User: Which surface of the target does this minibinder cover? The target is a NUDIX domain-containing protein from Cupriavidus.

Target sequence: MKTKVRATVVCTRGGRILLVTKDDSRWALPGGRPGKAEVLASAAARVLYEETTLIAKGREFLFQVIVATTVHHVFVANISKTDAAMPGKEIQRCQWFAPSELDEIVVSPTTRHIIEGFCIVRNR

Starting binder: MVRELFNKFSNLSLELSQLDPDAFIKIRLEAQDPIFGSMKAGDDKKSIKLLRKFIKKLEKAIKKARQ

Backbone model:
């Protein structure tokens, strides 16, 4: 069985989580595959910058989640409180959502699983 | 206690995923739903029991992978 690897990034601000959308059809956490020989933590920072222009001042590995054949490595990124998220490469919009708002928008199933796990872990 | 065990489980899982991806996938698919389910329910006693069980499985698989 072959599995794919992704770095996926959770940014929080005021109890909200940053999501991106490529075409307004559905929202997802920032994320992408590592490059050849790229450390996952580096991939997390790079993808966050490419998709949102946010600079991760630090990032912390939180947990893994397997969805279908992909292993998501979930990182929490530390960003400046005053930096604005701006749509980057191939991203149409960035927006901050409260977890309670996720039922009112179209969110990728993978992102929903990861956010649920993040909230469970943070509440413990 | 649950958070500390979850952190240990997560770090061992990351280590195994680098050493023996096939063993990692097998253990993680078995562990993922029960652990998150018990934590979501706030069942600390069940969560501790499950986490300790799967930490032992991860440690054993890591030891075998290093031989």
């Amino acid at each position: 069985m072959k599995t794919k690897v992704r770095a996926t990034v959770v940014c929080t601000r005021g109890g909200r989580i940053l999501l991106v959308t490529k075409d307004d059809s559905r929202w997802a956490l920032p994320g992408g595959r590592p490059g050849k020989a790229e450390v996952l933590a580096s991939a997390a920072a790079r993808v966050l910058y490419e998709e949102t222009t946010l600079i991760a001042k630090g990032r912390e590995f939180l947990f893994q989640v397997i969805v279908a054949t992909t292993v998501h490595h979930v990182f929490v990124a530390n960003i400046s409180k005053t930096d604005a998220a701006m749509p980057g490469k191939e991203i149409q919009r960035c927006q901050w959502f409260a977890p309670s708002e996720l039922d009112e928008i179209v969110v990728s199933p993978t992102t929903r699983h990861i956010i649920e796990g993040f909230c469970i872990v943070r509440n413990r | 206690m649950v958070r500390e065990l979850f952190n240990k489980f997560s770090n061992l899982s990351l280590e195994l995923s680098q050493l023996d991806p096939d063993a990692f996938i097998k253990i993680r698919l078995e562990a993922q739903d029960p652990i998150f389910g018990s934590m979501k329910a706030g069942d600390d006693k069940k969560s501790i029991k499950l986490l300790r069980k799967f930490i032992k499985k991860l440690e054993k698989a890591i030891k075998k992978a290093r031989q």

Model: It covers a largely hydrophobic patch formed by the target's strand from Phe61 to Ile66, neighbouring strand and loop residues, and a helix carrying Gly117, Ile120 and Val121. The binder's first two helices supply most of the contacts. All structures and binding effects here are computed, with no assay behind them. Each step mutates the reference, meaning the best design so far.

User: The binder's Met39, in helix 2, rests against target Ile120. For binding, is Met39→Ile an upgrade or a downgrade?

Model: A predicted downgrade, so the starting design remains the reference. Ile39 still touches Ile120, and the contacts alone don't explain the loss.

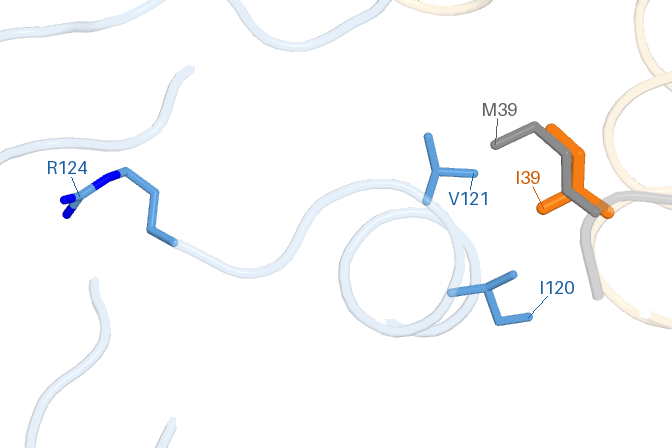
Met39→Ile near target Ile120, Val121 and Arg124, with the old side chain gray, the new one orange and target residues blue. These views use one predicted model apiece and draw its polar contacts as dashes; only those that persist from model to model count as bonds in the text.

User: Lys26, also in the binder's helix 2, has no lasting contact with the target. Would Lys26→Pro make the binder better?

Model: Probably, yes, by the predictions, and it becomes the reference. Pro26 makes no lasting contact either, but binder Arg3 now leans on target Val121, and binder Met39 on target Arg124. Proline restricts the backbone, so any benefit may be indirect.

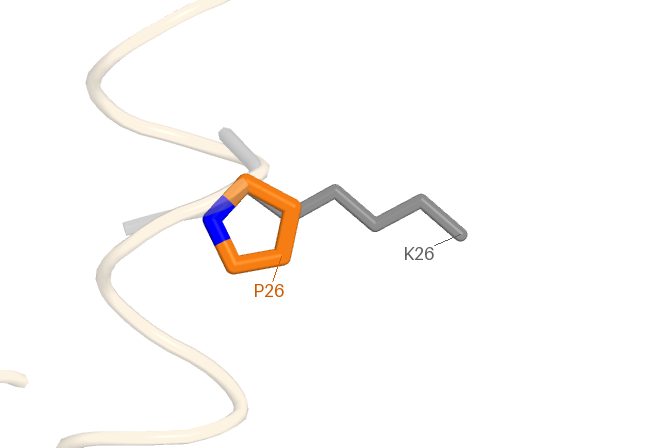
Lys26→Pro, with no target residue near enough to draw.

User: Binder Leu14, in helix 1, touches target Phe61, while Ala41 in helix 2 has no regular partner. Does Leu14→Ala + Ala41→Ser show enhanced affinity over the reference?

Model: No, predicted affinity is diminished, and both are dropped. Ala14 still reaches Phe61. Its smaller side chain plausibly buries less hydrophobic surface, though the two mutations' effects can't be separated.

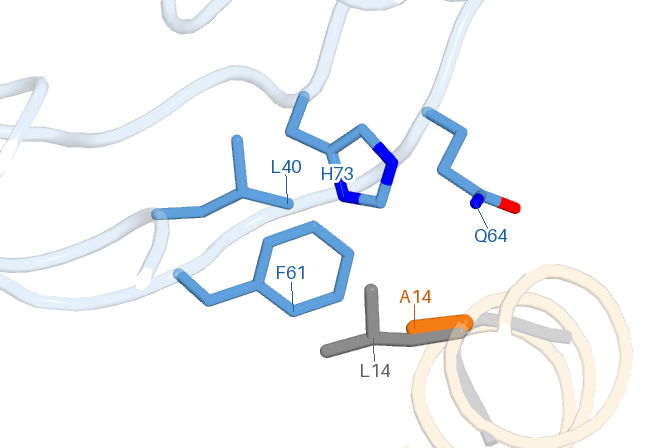
Leu14→Ala beside target Leu40, Phe61, Gln64 and His73.

User: Gly42, in a binder loop, just grazes target Arg124. Does Gly42→Arg leave binding unchanged?

Model: Yes, about unchanged as modelled, so Gly42 stays. Arg42 hydrogen-bonds to the backbone of target Asn123 but brings its positive charge close to Arg124, and these effects may cancel. Binder Arg3 also shifts from target Val121 to the backbone of Arg124.

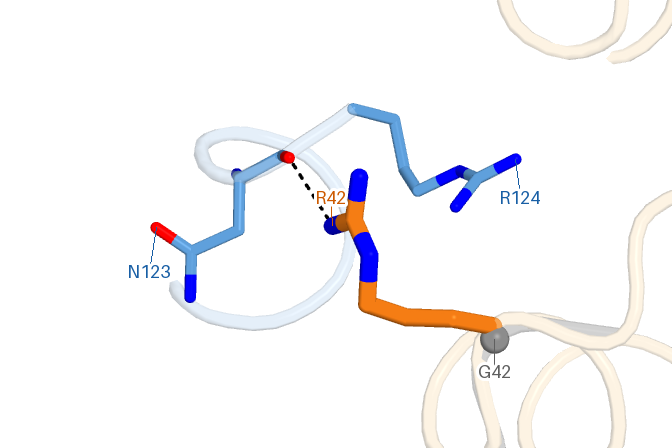
Gly42→Arg with target Asn123 and Arg124.

User: Back to binder Leu14, which lies against target Phe61. Does the Leu14→His variant hold on more tightly?

Model: Seemingly not; its predicted grip loosens sharply, and leucine stays. His14 keeps the Phe61 contact, so the likely trouble is placing a more polar side chain in a hydrophobic spot.

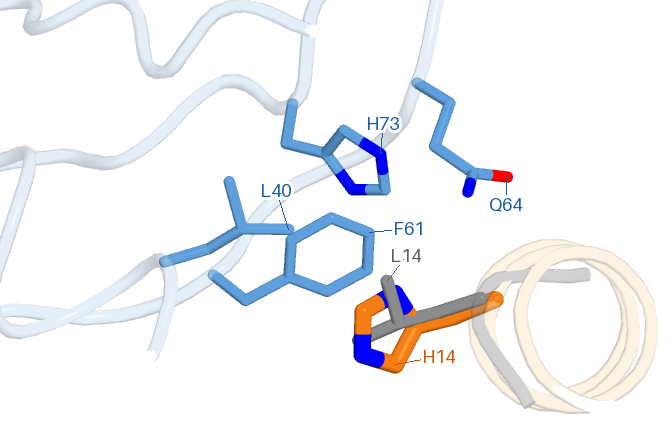
Leu14→His among target Leu40, Phe61, Gln64 and His73.

User: Next door, binder Ser13 hydrogen-bonds to target Gln64. Is Ser13→Gln an upgrade or a downgrade?

Model: A large computed downgrade, so the reference stands. No reliable bound arrangement emerges, which leaves the new contacts unknown. Glutamine may be too long for a hydrogen bond that suits serine.

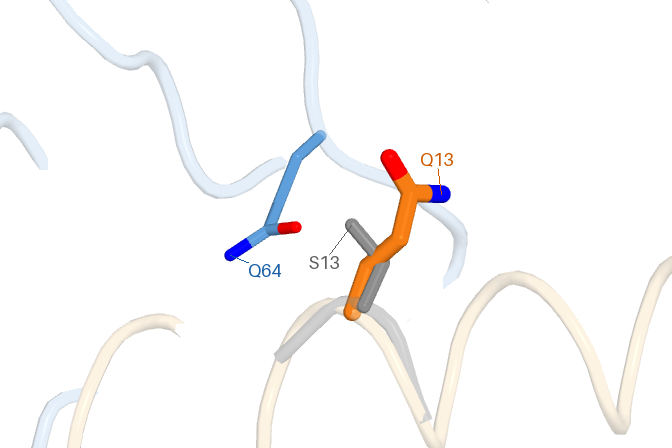
Ser13→Gln with target Gln64.

User: Binder Ser10, in helix 1, touches target Phe63 and hydrogen-bonds to the backbone of target Leu62. Binder Ile25, in helix 2, meets target Thr3. Would Ser10→Ala + Ile25→Tyr make the binder better?

Model: Probably, yes; predicted binding improves, and both join Pro26 in the reference. Ala10 gives up the hydrogen bond but stays on Phe63. Tyr25 spreads over target Met1, Thr3 and Ile66 and hydrogen-bonds to the backbone of Ala68. A less polar neighbour for Phe63 or tyrosine's wider reach could each help, and this step can't distinguish them.

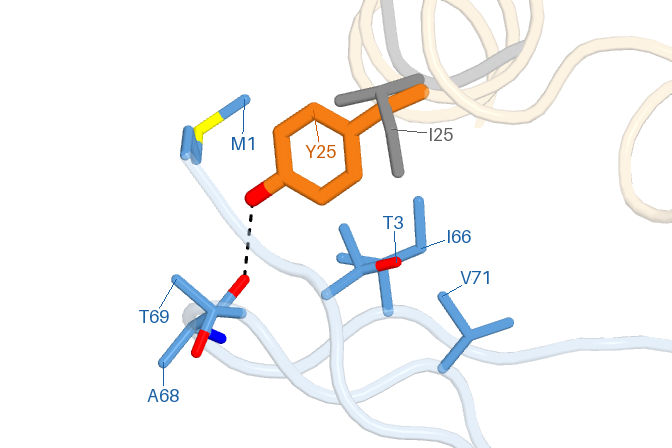
Ile25→Tyr with target Met1, Thr3, Ile66, Ala68, Thr69 and Val71.

User: Binder Leu14 still sits on target Phe61. Does Leu14→Phe show enhanced affinity over the reference?

Model: No, computed affinity is comparable, so leucine remains. Phe14 touches target Leu40 and His73 as well as Phe61, without evident benefit. Taken with alanine and histidine, this suggests the position needs a sizeable nonpolar side chain, and leucine is enough.

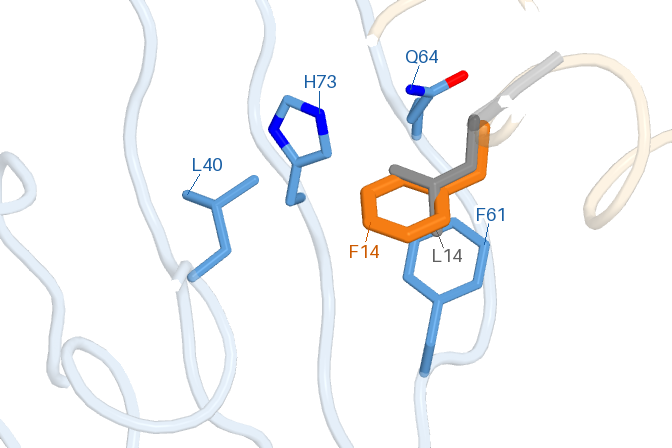
Leu14→Phe near target Leu40, Phe61, Gln64 and His73.

User: Binder Gln32, in helix 2, lies along target Val65 and Ile66 and hydrogen-bonds to the Ile66 backbone. Does Gln32→Met leave binding unchanged?

Model: No, predicted binding goes far down, and the mutation is discarded. Met32 keeps no stable contact, while binder Ala10, Ser13 and Met39 lose their holds on target Phe63, Gln64 and Ile120, respectively. Methionine has a similar size but no amide, so the backbone hydrogen bond probably anchors the wider interface.

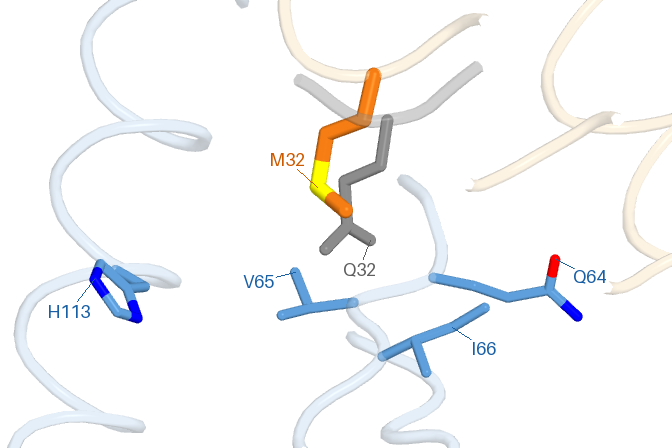
Gln32→Met with target Gln64, Val65, Ile66 and His113.

User: With binder Gln32 on that strand and Met39 on target Ile120, does Gln32→Leu + Met39→Trp give a tighter hold?

Model: Seemingly not; the modelled grip loosens greatly, and neither is kept. The variant can't be placed on the target with confidence. Losing the amide again is a plausible cause, but the bulky tryptophan may contribute.

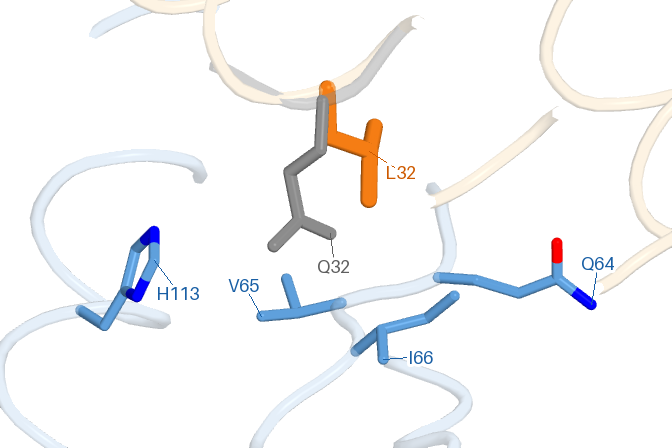
Gln32→Leu, with the variant laid onto the earlier design's pose, near target Gln64, Val65, Ile66 and His113.

User: Binder Lys40, late in helix 2, touches target Ile120. Is Lys40→Val an upgrade or a downgrade?

Model: A steep predicted downgrade, so lysine stays. Val40 touches target Glu116 and Ile120, and binder Phe36 gains target His113, so lost packing doesn't explain it. Charge may matter: Lys40 forms a salt bridge with Glu116 in the starting design, although not a persistent one in the reference.

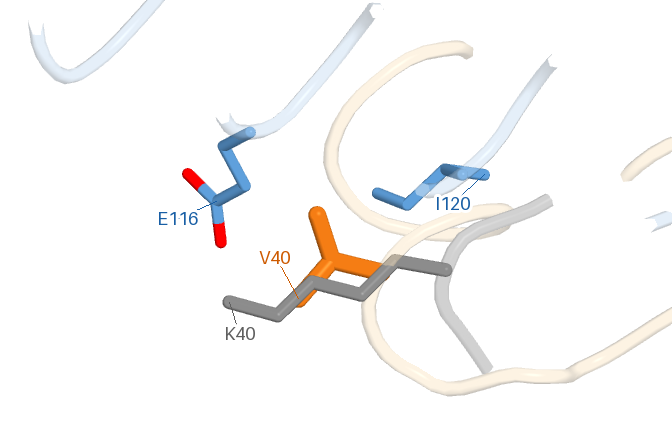
Lys40→Val beside target Glu116 and Ile120.

User: Binder Arg28, in helix 2, hydrogen-bonds to the backbone of target Gln64 and rests on Ile66. Would Arg28→His make the binder better?

Model: Probably, yes; it is predicted to bind better and becomes the reference. His28 preserves both interactions and also nestles against Gln64, as binder Leu14 now does. A compact ring may make the same hydrogen bond with a closer fit and less flexibility to lose.

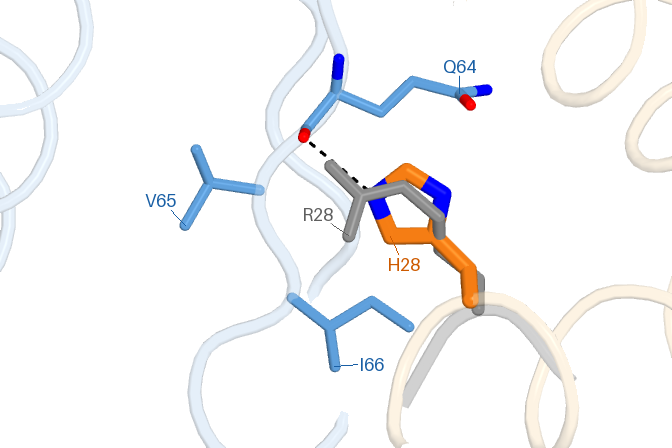
Arg28→His with target Gln64, Val65 and Ile66.

User: Binder Phe24, in helix 2, covers target Gln64, Ile66 and Val71. Does Phe24→Pro show enhanced affinity over the reference?

Model: No, expected affinity is greatly diminished, and Phe24 is retained. Pro24 only brushes Gln64, and binder Ser13 and Leu14 lose their contacts with it. Binder His28 trades its bond to the Gln64 backbone for one to the side chain. Removing the aromatic ring, perhaps while distorting the helix, seems to cost more than new hydrogen bonds from binder Asp22 to target Thr3 repay.

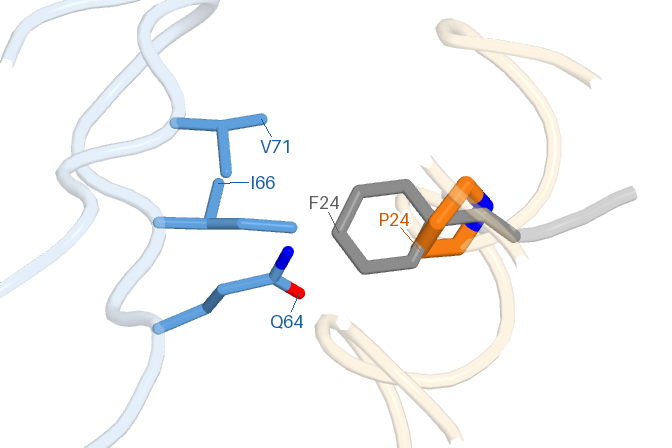
Phe24→Pro near target Gln64, Ile66 and Val71.

User: Binder Asp44, in helix 3, forms a salt bridge with target Arg124. Does Asp44→Pro leave binding unchanged?

Model: Yes, essentially unchanged in the prediction, and the reference keeps Asp44. Pro44 has no lasting target contact. The bridge probably adds little because it involves the last residue of the target chain, likely mobile and exposed to water.

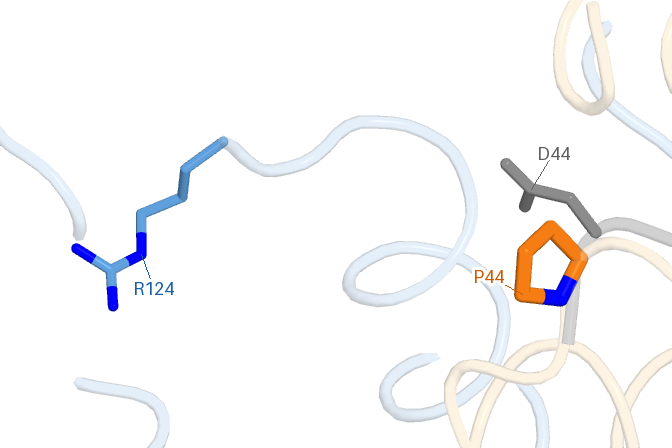
Asp44→Pro with target Arg124.

User: Binder Pro26 still has no regular target partner. Does the reversal Pro26→Lys hold on more tightly?

Model: Seemingly not; its computed grip stays similar, and Pro26 remains. Lys26 finds no partner either. Proline's earlier advantage doesn't show in this background, and the contacts don't say why.

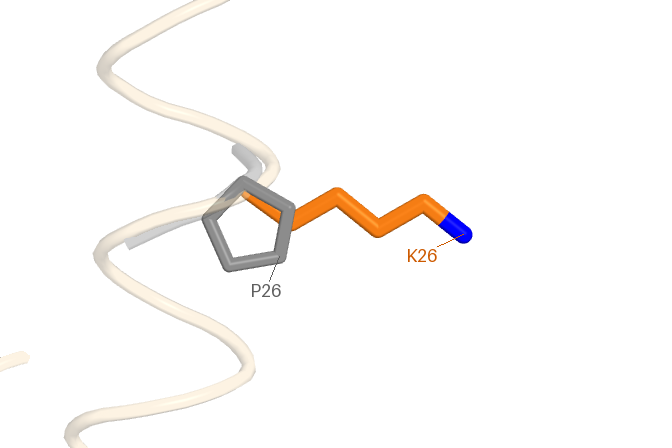
Pro26→Lys, with no target residue close enough to show.

User: Binder Tyr25 touches target Met1, Thr3 and Ile66 and bonds to the Ala68 backbone. Is Tyr25→Ile an upgrade or a downgrade?

Model: Neither; it is a predicted sideways move, so Tyr25 stays. Ile25 touches only Thr3, making tyrosine's extra contacts look dispensable. That hints that Ala10 mattered in the earlier pair, but Ser10→Ala is never tested alone, and His28 has arrived since.

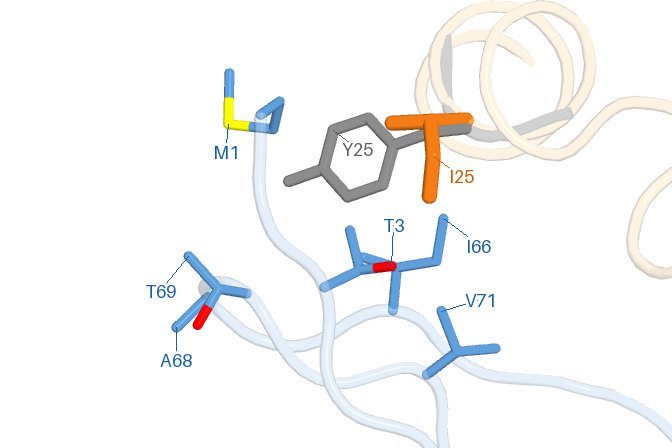
Tyr25→Ile with target Met1, Thr3, Ile66, Ala68, Thr69 and Val71.

User: Binder Phe36, in helix 2, sits against target Phe63, Gly117 and Ile120. Would Phe36→Leu make the binder better?

Model: Probably not; modelled binding looks unchanged, and Phe36 stays. Leu36 keeps only Ile120, which suggests that a smaller hydrophobic side chain suffices here.

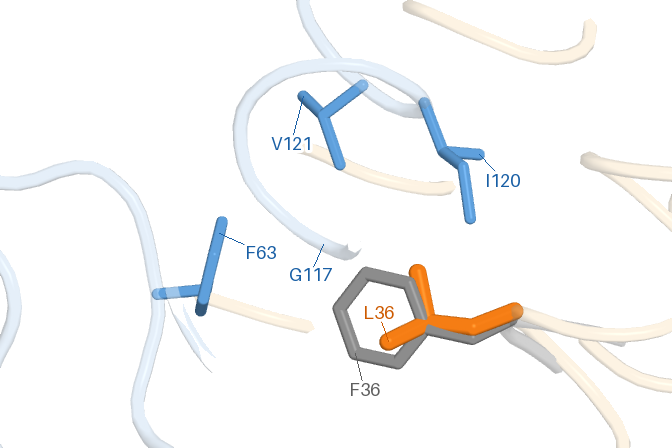
Phe36→Leu near target Phe63, Gly117, Ile120 and Val121.

User: Which design comes out best overall?

Model: The one carrying Ser10→Ala + Ile25→Tyr + Lys26→Pro + Arg28→His. It is predicted to bind far better than the start, with a confidently modelled interface.

Its sequence is: MVRELFNKFANLSLELSQLDPDAFYPIHLEAQDPIFGSMKAGDDKKSIKLLRKFIKKLEKAIKKARQ

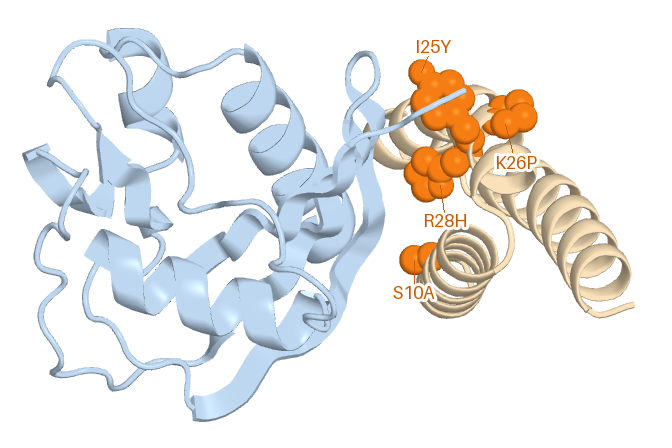
The final complex, with the target pale blue, the binder pale orange and side chains that differ from the start as orange spheres.

User: What does this target want from a binder?

Model: The predictions favor well-placed hydrogen bonds to the target's strand, surrounded by hydrophobic packing. Binder His28 and Gln32 bond to the backbone of target Gln64 and Ile66, while binder Ser13 and the untested Ser17 engage the Gln64 side chain.

Around these, they favor the binder's aromatic Phe24 over target Ile66 and Val71, and leucine or phenylalanine at binder position 14 against target Phe61. The small binder Ala10 appears to suit target Phe63. Facing target Ile120, the binder does best keeping Met39 and Lys40, with either phenylalanine or leucine at 36. Binder positions 25, 26, 42 and 44 look more forgiving, and extra contacts there need not improve predicted binding.

The changes to avoid in the binder are removing the amide at 32, lengthening Ser13 to glutamine, putting histidine or probably alanine at 14, replacing Phe24 with proline, and using beta-branched side chains at 39 or 40.